The target is a DUF503 domain-containing protein from an Armatimonadota bacterium.

Target sequence: MRPLPGRLLSRPVATVGVLELTFRLEGCRSLKAKRQVLRSLIDRLRHRYEVSVAELEHQDAWDLTTIGVAVISANATLVRRMLDDLVDYADGSTDAELIEVHTELFGAGD

Starting binder sequence: MELTEEQRRFVEELLRSTPEEAMRVAEEFGRRHPPSEALRIVLLIGAAEVARQARAGDRERAIETAIAHLEAFDAFRRME

Computed backbone of the complex, before any changes:
């Protein structure tokens, strides 16, 4: 099978943004309750920002989760703004308290 | 980008996985190519998305997602 050769795209690797967001879920008393909160948050992020997102750590904890986000785009400025907006949006959640944010960017042409 | 044989096998496995299985597959793939934490996240999250897209019937989109995340992983791992 031929891979994606033959395209005349000259653009090299785009900008990659990565977030690691840790939330406390103080009101959750079961993994089932946590999964409902987490599913809602992930679905909103995925639809609002068109990002790749999933739970990375603390799958066995009722009151804690770490979510990973990856964004790949040709426009570094837009990636930075999108990540900042995403963090603010996540910080506004009423059923999950954002307590830690780690951000990394790669391939910015700046 | 031309996929190596290892990368092609990885993508094929993701395309037939649930998102949870895909993250385990990606974790194992990453152990053979130990990345920074940020690049590990790219690999794991991309794999979950590939599996989700494939199971939704969006096979072509899933392949594009896999290639984009592998390109990012490969390019920036070499710079580390």
């Amino acid at each position: 099978m031929r891979p994606l050769p033959g395209r005349l795209l000259s653009r090299p690797v785009a900008t990659v943004g990565v977030l690691e967001l840790t939330f406390r879920l103080e009101g959750c008393r079961s993994l089932k309750a946590k999964r409902q909160v987490l599913r809602s948050l992930i679905d909103r992020l995925r639809h609002r920002y068109e990002v790749s997102v999933a739970e990375l750590e603390h799958q066995d904890a009722w009151d804690l989760t770490t979510i990973g986000v990856a964004v790949i785009s040709a426009n570094a400025t837009l990636v930075r703004r999108m990540l900042d907006d995403l963090v603010d949006y996540a910080d506004g959640s009423t059923d999950a308290e954002l307590i830690e944010v780690h951000t990394e960017l790669f391939g910015a042409g700046d | 980008m031309e996929l190596t044989e290892e990368q092609r096998r990885f993508v094929e496995e993701l395309l037939r996985s649930t998102p949870e299985e895909a993250m385990r597959v990606a974790e194992e793939f990453g152990r053979r190519h130990p990345p920074s934490e940020a690049l590990r996240i790219v690999l794991l999250i991309g794999a979950a998305e590939v599996a989700r897209q494939a199971r939704a019937g969006d096979r072509e989109r899933a392949i594009e997602t896999a290639i984009a995340h592998l390109e990012a992983f490969d390019a920036f791992r070499r710079m580390e």

All structures and changes in binding described here are computed predictions, not measurements.

The first variant is A38S, in helix 3 of the binder, where the alanine rests against the target's strand residues E104 and F106. With A38S in place, the target is predicted to be engaged about as well as by the starting design. The serine keeps both contacts and adds a hydrogen bond to E104, which may only repay the cost of taking its hydroxyl out of water. The starting design remains the template, the best design so far, on which each new variant is built.

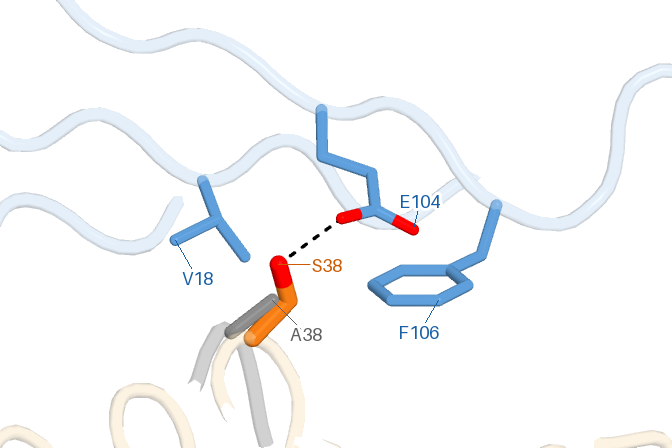
A38S beside the target's V18, E104 and F106, with the old side chain in gray, the new one in orange and target residues in blue. Each close-up shows one of several predicted models, with close polar atoms joined by dashes; a bond that most other predictions lack is treated as absent in the text.

A turn further along, I41K replaces an isoleucine lying across the target's V18, E20 and L56. Compared with the template, it is predicted to enhance affinity. The lysine forms a salt bridge with the target's E20, and the binder's E49 picks up a hydrogen bond to the backbone of target V53. A positive charge probably suits an acidic spot that isoleucine could only cover, especially with the binder's own E37 nearby. I41K joins the template.

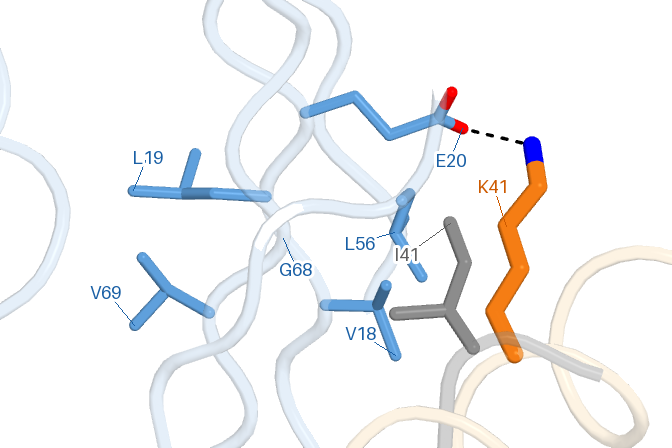
I41K with the target's V18, E20 and L56.

A38S is tried on this new template, with the alanine still against the target's E104 and F106. In this binder, it leaves predicted binding essentially unchanged. The hydrogen bond to E104 reappears, again to no evident benefit, and alanine stays.

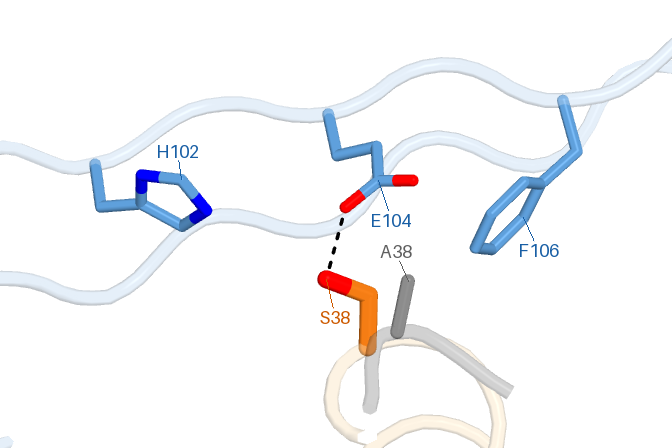
A38S near the target's H102, E104 and F106.

In helix 4, F76M removes a ring that sits against the target's V16, F106 and G107. The target is modelled as being held about as well as by the template. Methionine still reaches V16 and F106, while the binder's M79 takes over the contact with G107. A long, flexible hydrophobe can apparently stand in for the ring, but without a gain the template keeps F76.

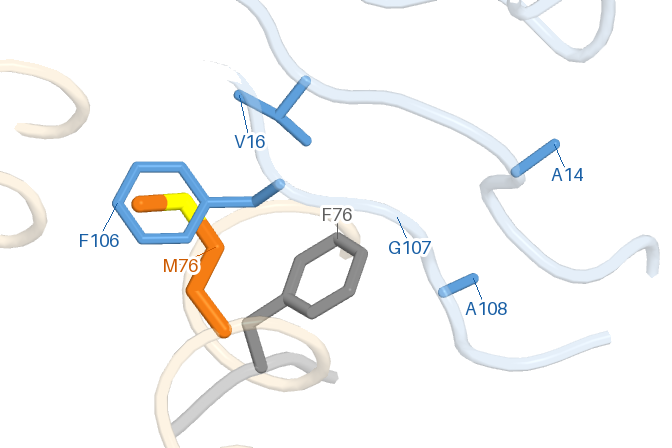
M76, from F76M, among the target's V16, F106 and G107.

R52S/H69I changes an arginine that lies against the target's R46, and a histidine that hydrogen bonds to the target's S52 and touches its I72. The pair is predicted to reduce affinity sharply. The new serine hardly reaches R46, the isoleucine finds no lasting partner, and the binder shifts on the target. Losing both supports could explain the drop, though their shares cannot be separated. Neither mutation is kept.

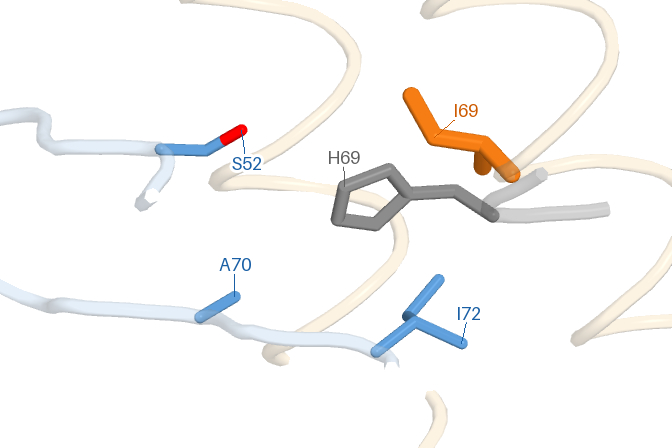
H69I with the target's S52, A70 and I72.

R52Y alters the same helix 3 arginine on its own, where it presses a positive charge against the target's R46. In this binder, the mutation boosts predicted binding. Tyrosine keeps the contact with R46, and the binder's V42 now meets target V16. The likely advantage is that like-charge repulsion is gone while a broad surface remains for the target's arginine to lie on. The template now carries I41K/R52Y.

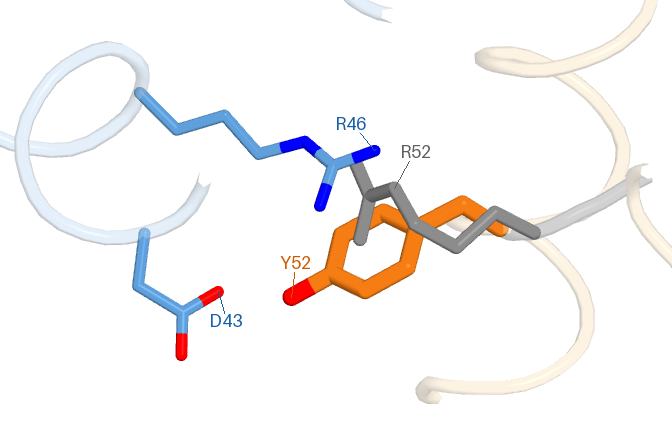
R52Y beside the target's D43 and R46.

A38Y puts a large ring where the alanine meets the target's E104 and F106. With it in place, predicted engagement is far worse than with the template. Tyrosine touches the same residues, so the contacts alone do not explain the loss. Since serine is tolerated, I suspect there is room here only for a small side chain. A38 is retained.

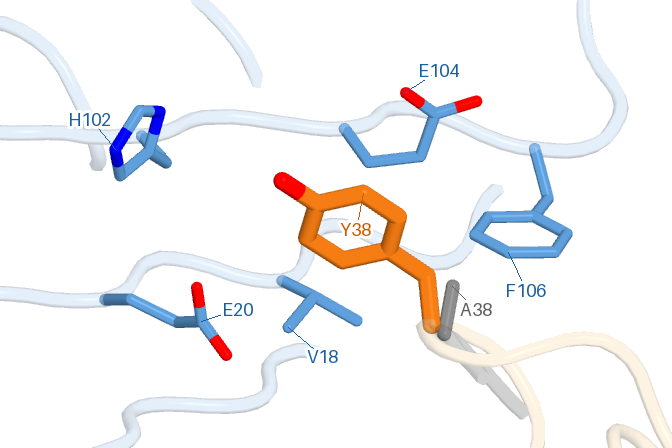
A38Y with the target's E20, H102, E104 and F106.

E49F replaces a helix 3 glutamate that forms a salt bridge with the target's R46, lies against its S52 and hydrogen bonds to the backbone of its V53. Relative to the template, computed affinity falls. Phenylalanine touches all of these residues but can make neither polar interaction. A new hydrogen bond from the binder's Y52 to target D43 evidently does not compensate, and the glutamate stays.

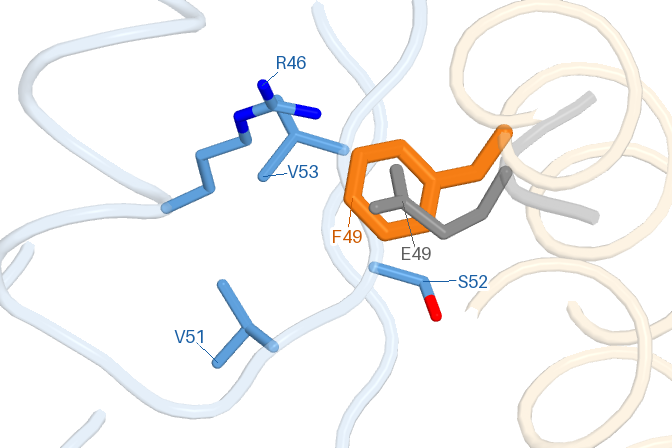
E49F against the target's R46, S52 and V53.

L39K/R61F combines the loss of a helix 3 leucine that grazes the target's F106 with that of a helix 4 arginine paired with the target's E50. In this binder, the combination greatly reduces predicted binding. The lysine lies against F106, and the phenylalanine meets target L4, with the salt bridge gone. A charge beside a hydrophobic patch, the lost ion pair or a poorly placed ring could each contribute. The template is unchanged.

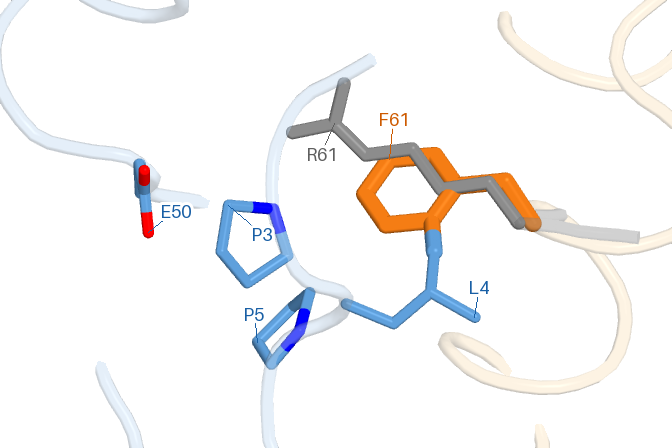
R61F near the target's P3, L4, P5 and E50.

In helix 2, M23Q changes a methionine that only brushes the target's A54 and E55. The variant is expected to engage the target about as well as the template does. Glutamine hydrogen bonds to the backbone of E55, while the binder's V42 loses touch with target V16. A bond at this edge of the interface is probably worth little more than one to water, and the mutation is not taken forward.

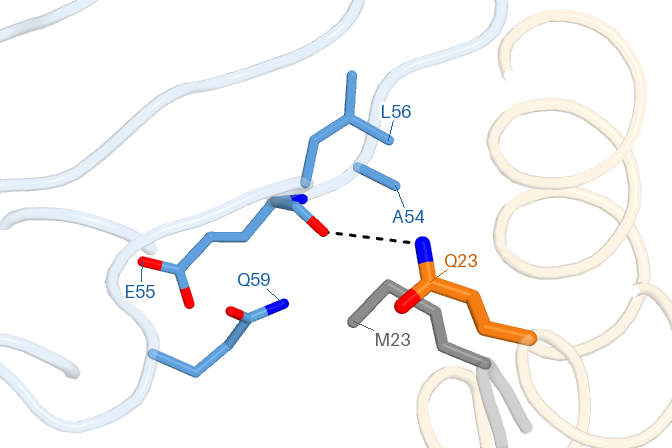
M23Q alongside the target's A54, E55, L56 and Q59.

E49D/F76Y shortens the glutamate that ties together the target's R46, S52 and V53, and adds a hydroxyl to the ring lying against its V13, V16, F106 and G107. Together the mutations are predicted to weaken affinity. Aspartate keeps the salt bridge and hydrogen bonds to S52, but loses the V53 backbone. Tyrosine retains the ring's contacts and adds hydrogen bonds to the backbone of target A14 and F106. The aspartate's shorter reach or the cost of burying the hydroxyl may be responsible, and both mutations are left behind.

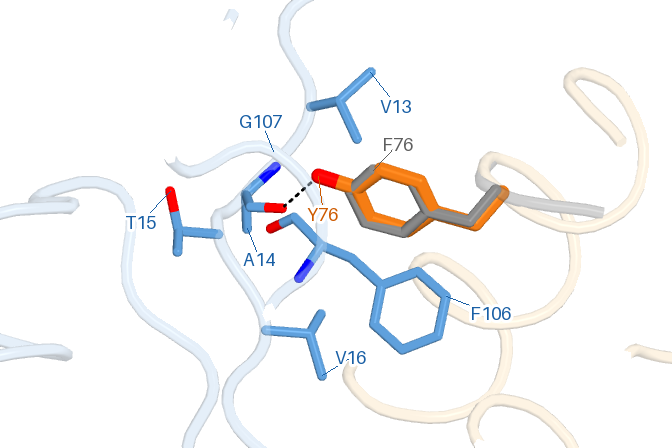
F76Y among the target's V13, A14, V16, F106 and G107.

A38S returns, now with Y52 in the binder and the alanine still touching the target's E104 and F106. It makes no appreciable difference to modelled binding. Serine again hydrogen bonds to E104 and lies against F106, consistent with a site that cares more about size than polarity. The template keeps alanine.

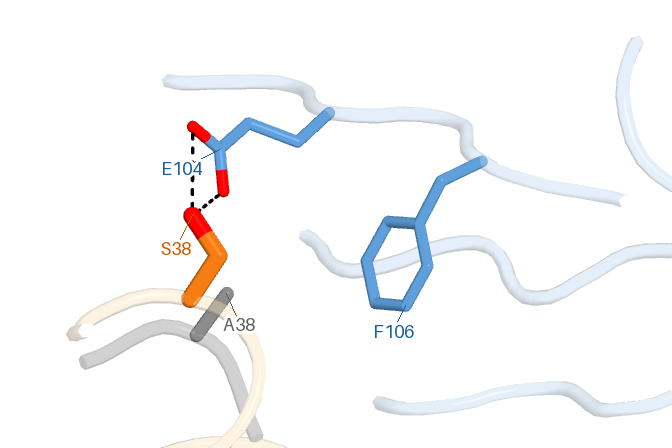
A38S next to the target's E104 and F106.

R61N changes only the binder arginine that pairs with the target's E50. With asparagine in place, predicted engagement matches that of the template. The new side chain makes no persistent contact, so the salt bridge seems dispensable, and its loss alone is unlikely to explain the result of L39K/R61F. R61 stays.

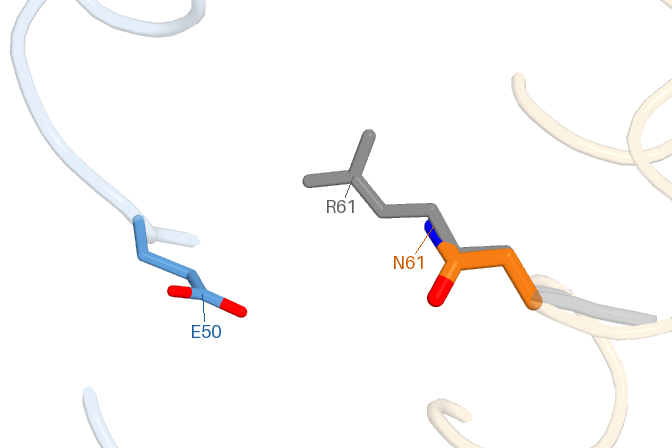
R61N and the target's E50.

Y52H/E71R exchanges the tyrosine lying on the target's R46 and a helix 4 glutamate in marginal contact with its R11. The pair is predicted to preserve affinity. Histidine lies against R46 and hydrogen bonds to it, while the arginine contacts target L9 and bonds to its backbone. Another flat ring may serve at binder position 52, although opposing effects of the two mutations could be cancelling. Neither is adopted.

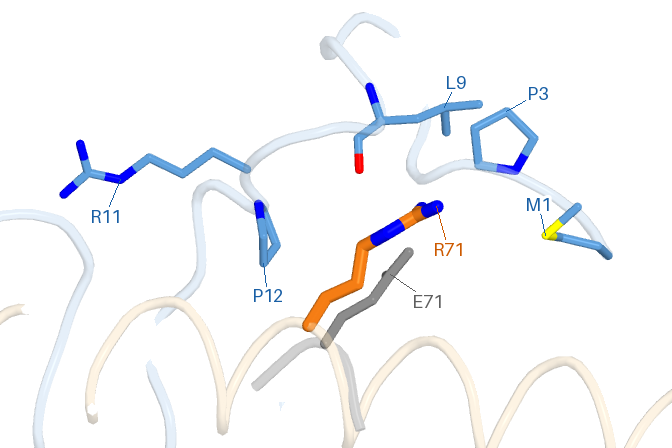
E71R near the target's L9, R11 and P12.

E49Y again replaces the glutamate that engages the target's R46, S52 and V53 backbone. In this binder, it lowers computed binding. Tyrosine rests against R46 and S52, but its hydroxyl restores neither the salt bridge nor the backbone hydrogen bond. As with phenylalanine, added surface seems a poor exchange for a well-placed carboxylate, and E49 is kept.

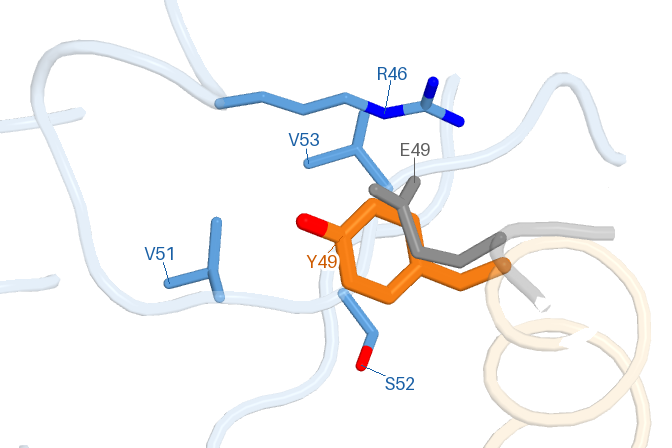
E49Y with the target's R46, S52 and V53.

Y52V/F76L removes two binder rings, one against the target's R46 and the other against its V13, V16, F106 and G107. The target is predicted to be held far less well than by the template. Valine scarcely reaches R46, and leucine retains only V16 and F106. Because methionine is tolerated with those same contacts, I suspect the valine more, though it is not tested alone and a branched leucine may fit differently. Both rings remain in the template.

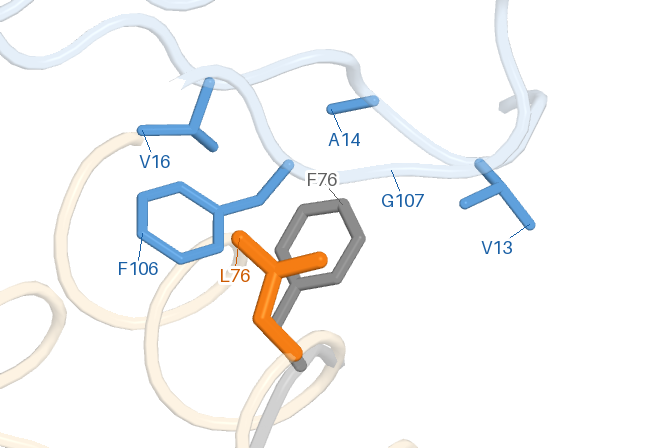
F76L beside the target's V13, V16, F106 and G107.

H69F/A75V lies wholly in helix 4, where the histidine hydrogen bonds to the target's S52 and touches its I72, and the alanine has no stable contact. Compared with the template, the pair is predicted to improve affinity. Phenylalanine gives up the hydrogen bond but spreads over target S52, A70 and I72, while valine stays clear of the target. A nonpolar ring covering these strands is the likelier source of the gain, though an indirect effect of valine cannot be excluded. Both mutations enter the template.

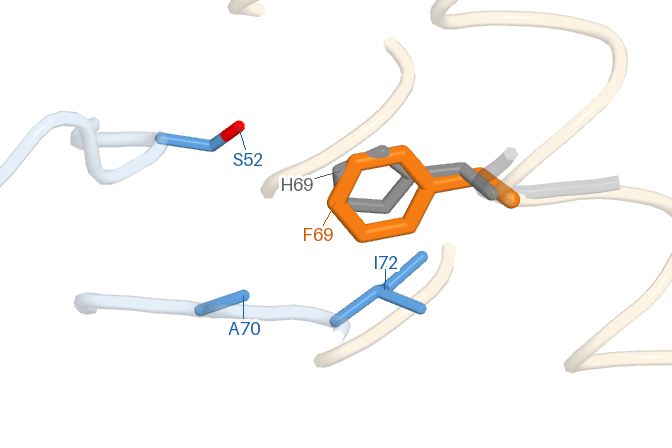
H69F over the target's S52, A70 and I72.

L39P/A48L alters a leucine touching the target's F106 and an alanine just within reach of its A54. In this binder, predicted binding drops steeply. The complex cannot be placed with any certainty, so there are no new contacts to interpret. Proline may distort helix 3, or leucine may crowd a close approach to the target. The variant is set aside.

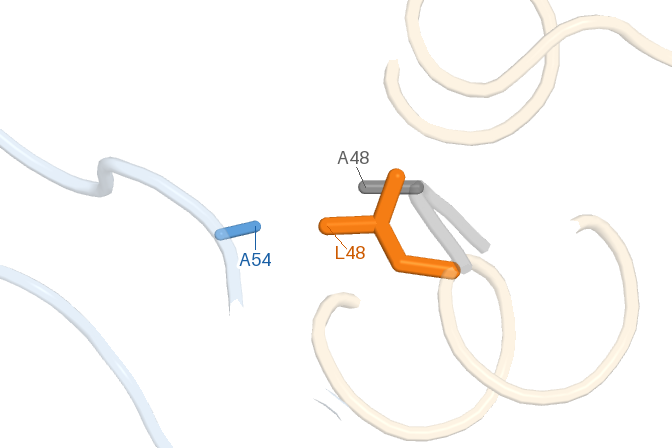
A48L and the target's A54.

M23Q is tried on the updated template, where the methionine skims the target's A54, E55, L56 and Q59. Predicted engagement is about the same as with the template. Glutamine again bonds to the E55 backbone, and the binder's L44 meets target L56, but this peripheral position seems indifferent to the exchange. Methionine stays.

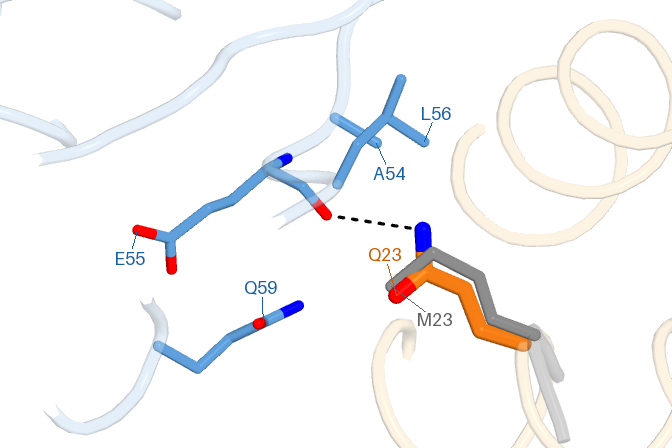
M23Q near the target's A54, E55, L56 and Q59.

The best design overall is I41K/R52Y/H69F/A75V, which has a confidently modelled interface and is predicted to bind far better than the starting design.

Final binder sequence: MELTEEQRRFVEELLRSTPEEAMRVAEEFGRRHPPSEALRKVLLIGAAEVAYQARAGDRERAIETAIAFLEAFDVFRRME

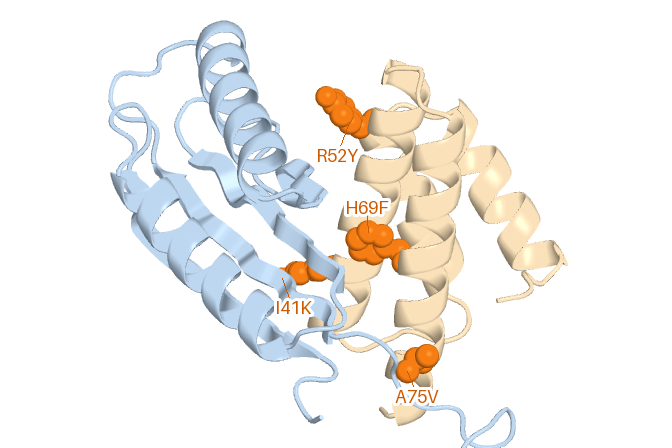
The final complex, with the target in pale blue, the binder in pale orange and side chains that differ from the start as orange spheres.

The predictions favor a binder that covers the target's strands with nonpolar side chains from helices 3 and 4 and complements the charges beside them. The binder's I45, never mutated here, lies at the center, against target S52, V53, L56 and G68 to A70. Binder L39, V42 and F76 cover the patch formed by target V16 and F106, with phenylalanine or methionine serving at 76. Position 38 should stay small, and phenylalanine at 69, tested only together with V75, appears to suit target A70 and I72.

Among the polar contacts, the predictions favor lysine at binder position 41 for the target's E20, glutamate at 49 to reach both its R46 and its V53 backbone, and a flat, uncharged ring at 52 against R46. They argue against bulk at 38, aromatics at 49 and a positive charge facing R46. Less certainly, since these come only in pairs, they also disfavor short side chains at 52 and lysine or proline at 39. Extra hydrogen bonds from positions 23 and 38, like the salt bridge from 61, bring little predicted benefit.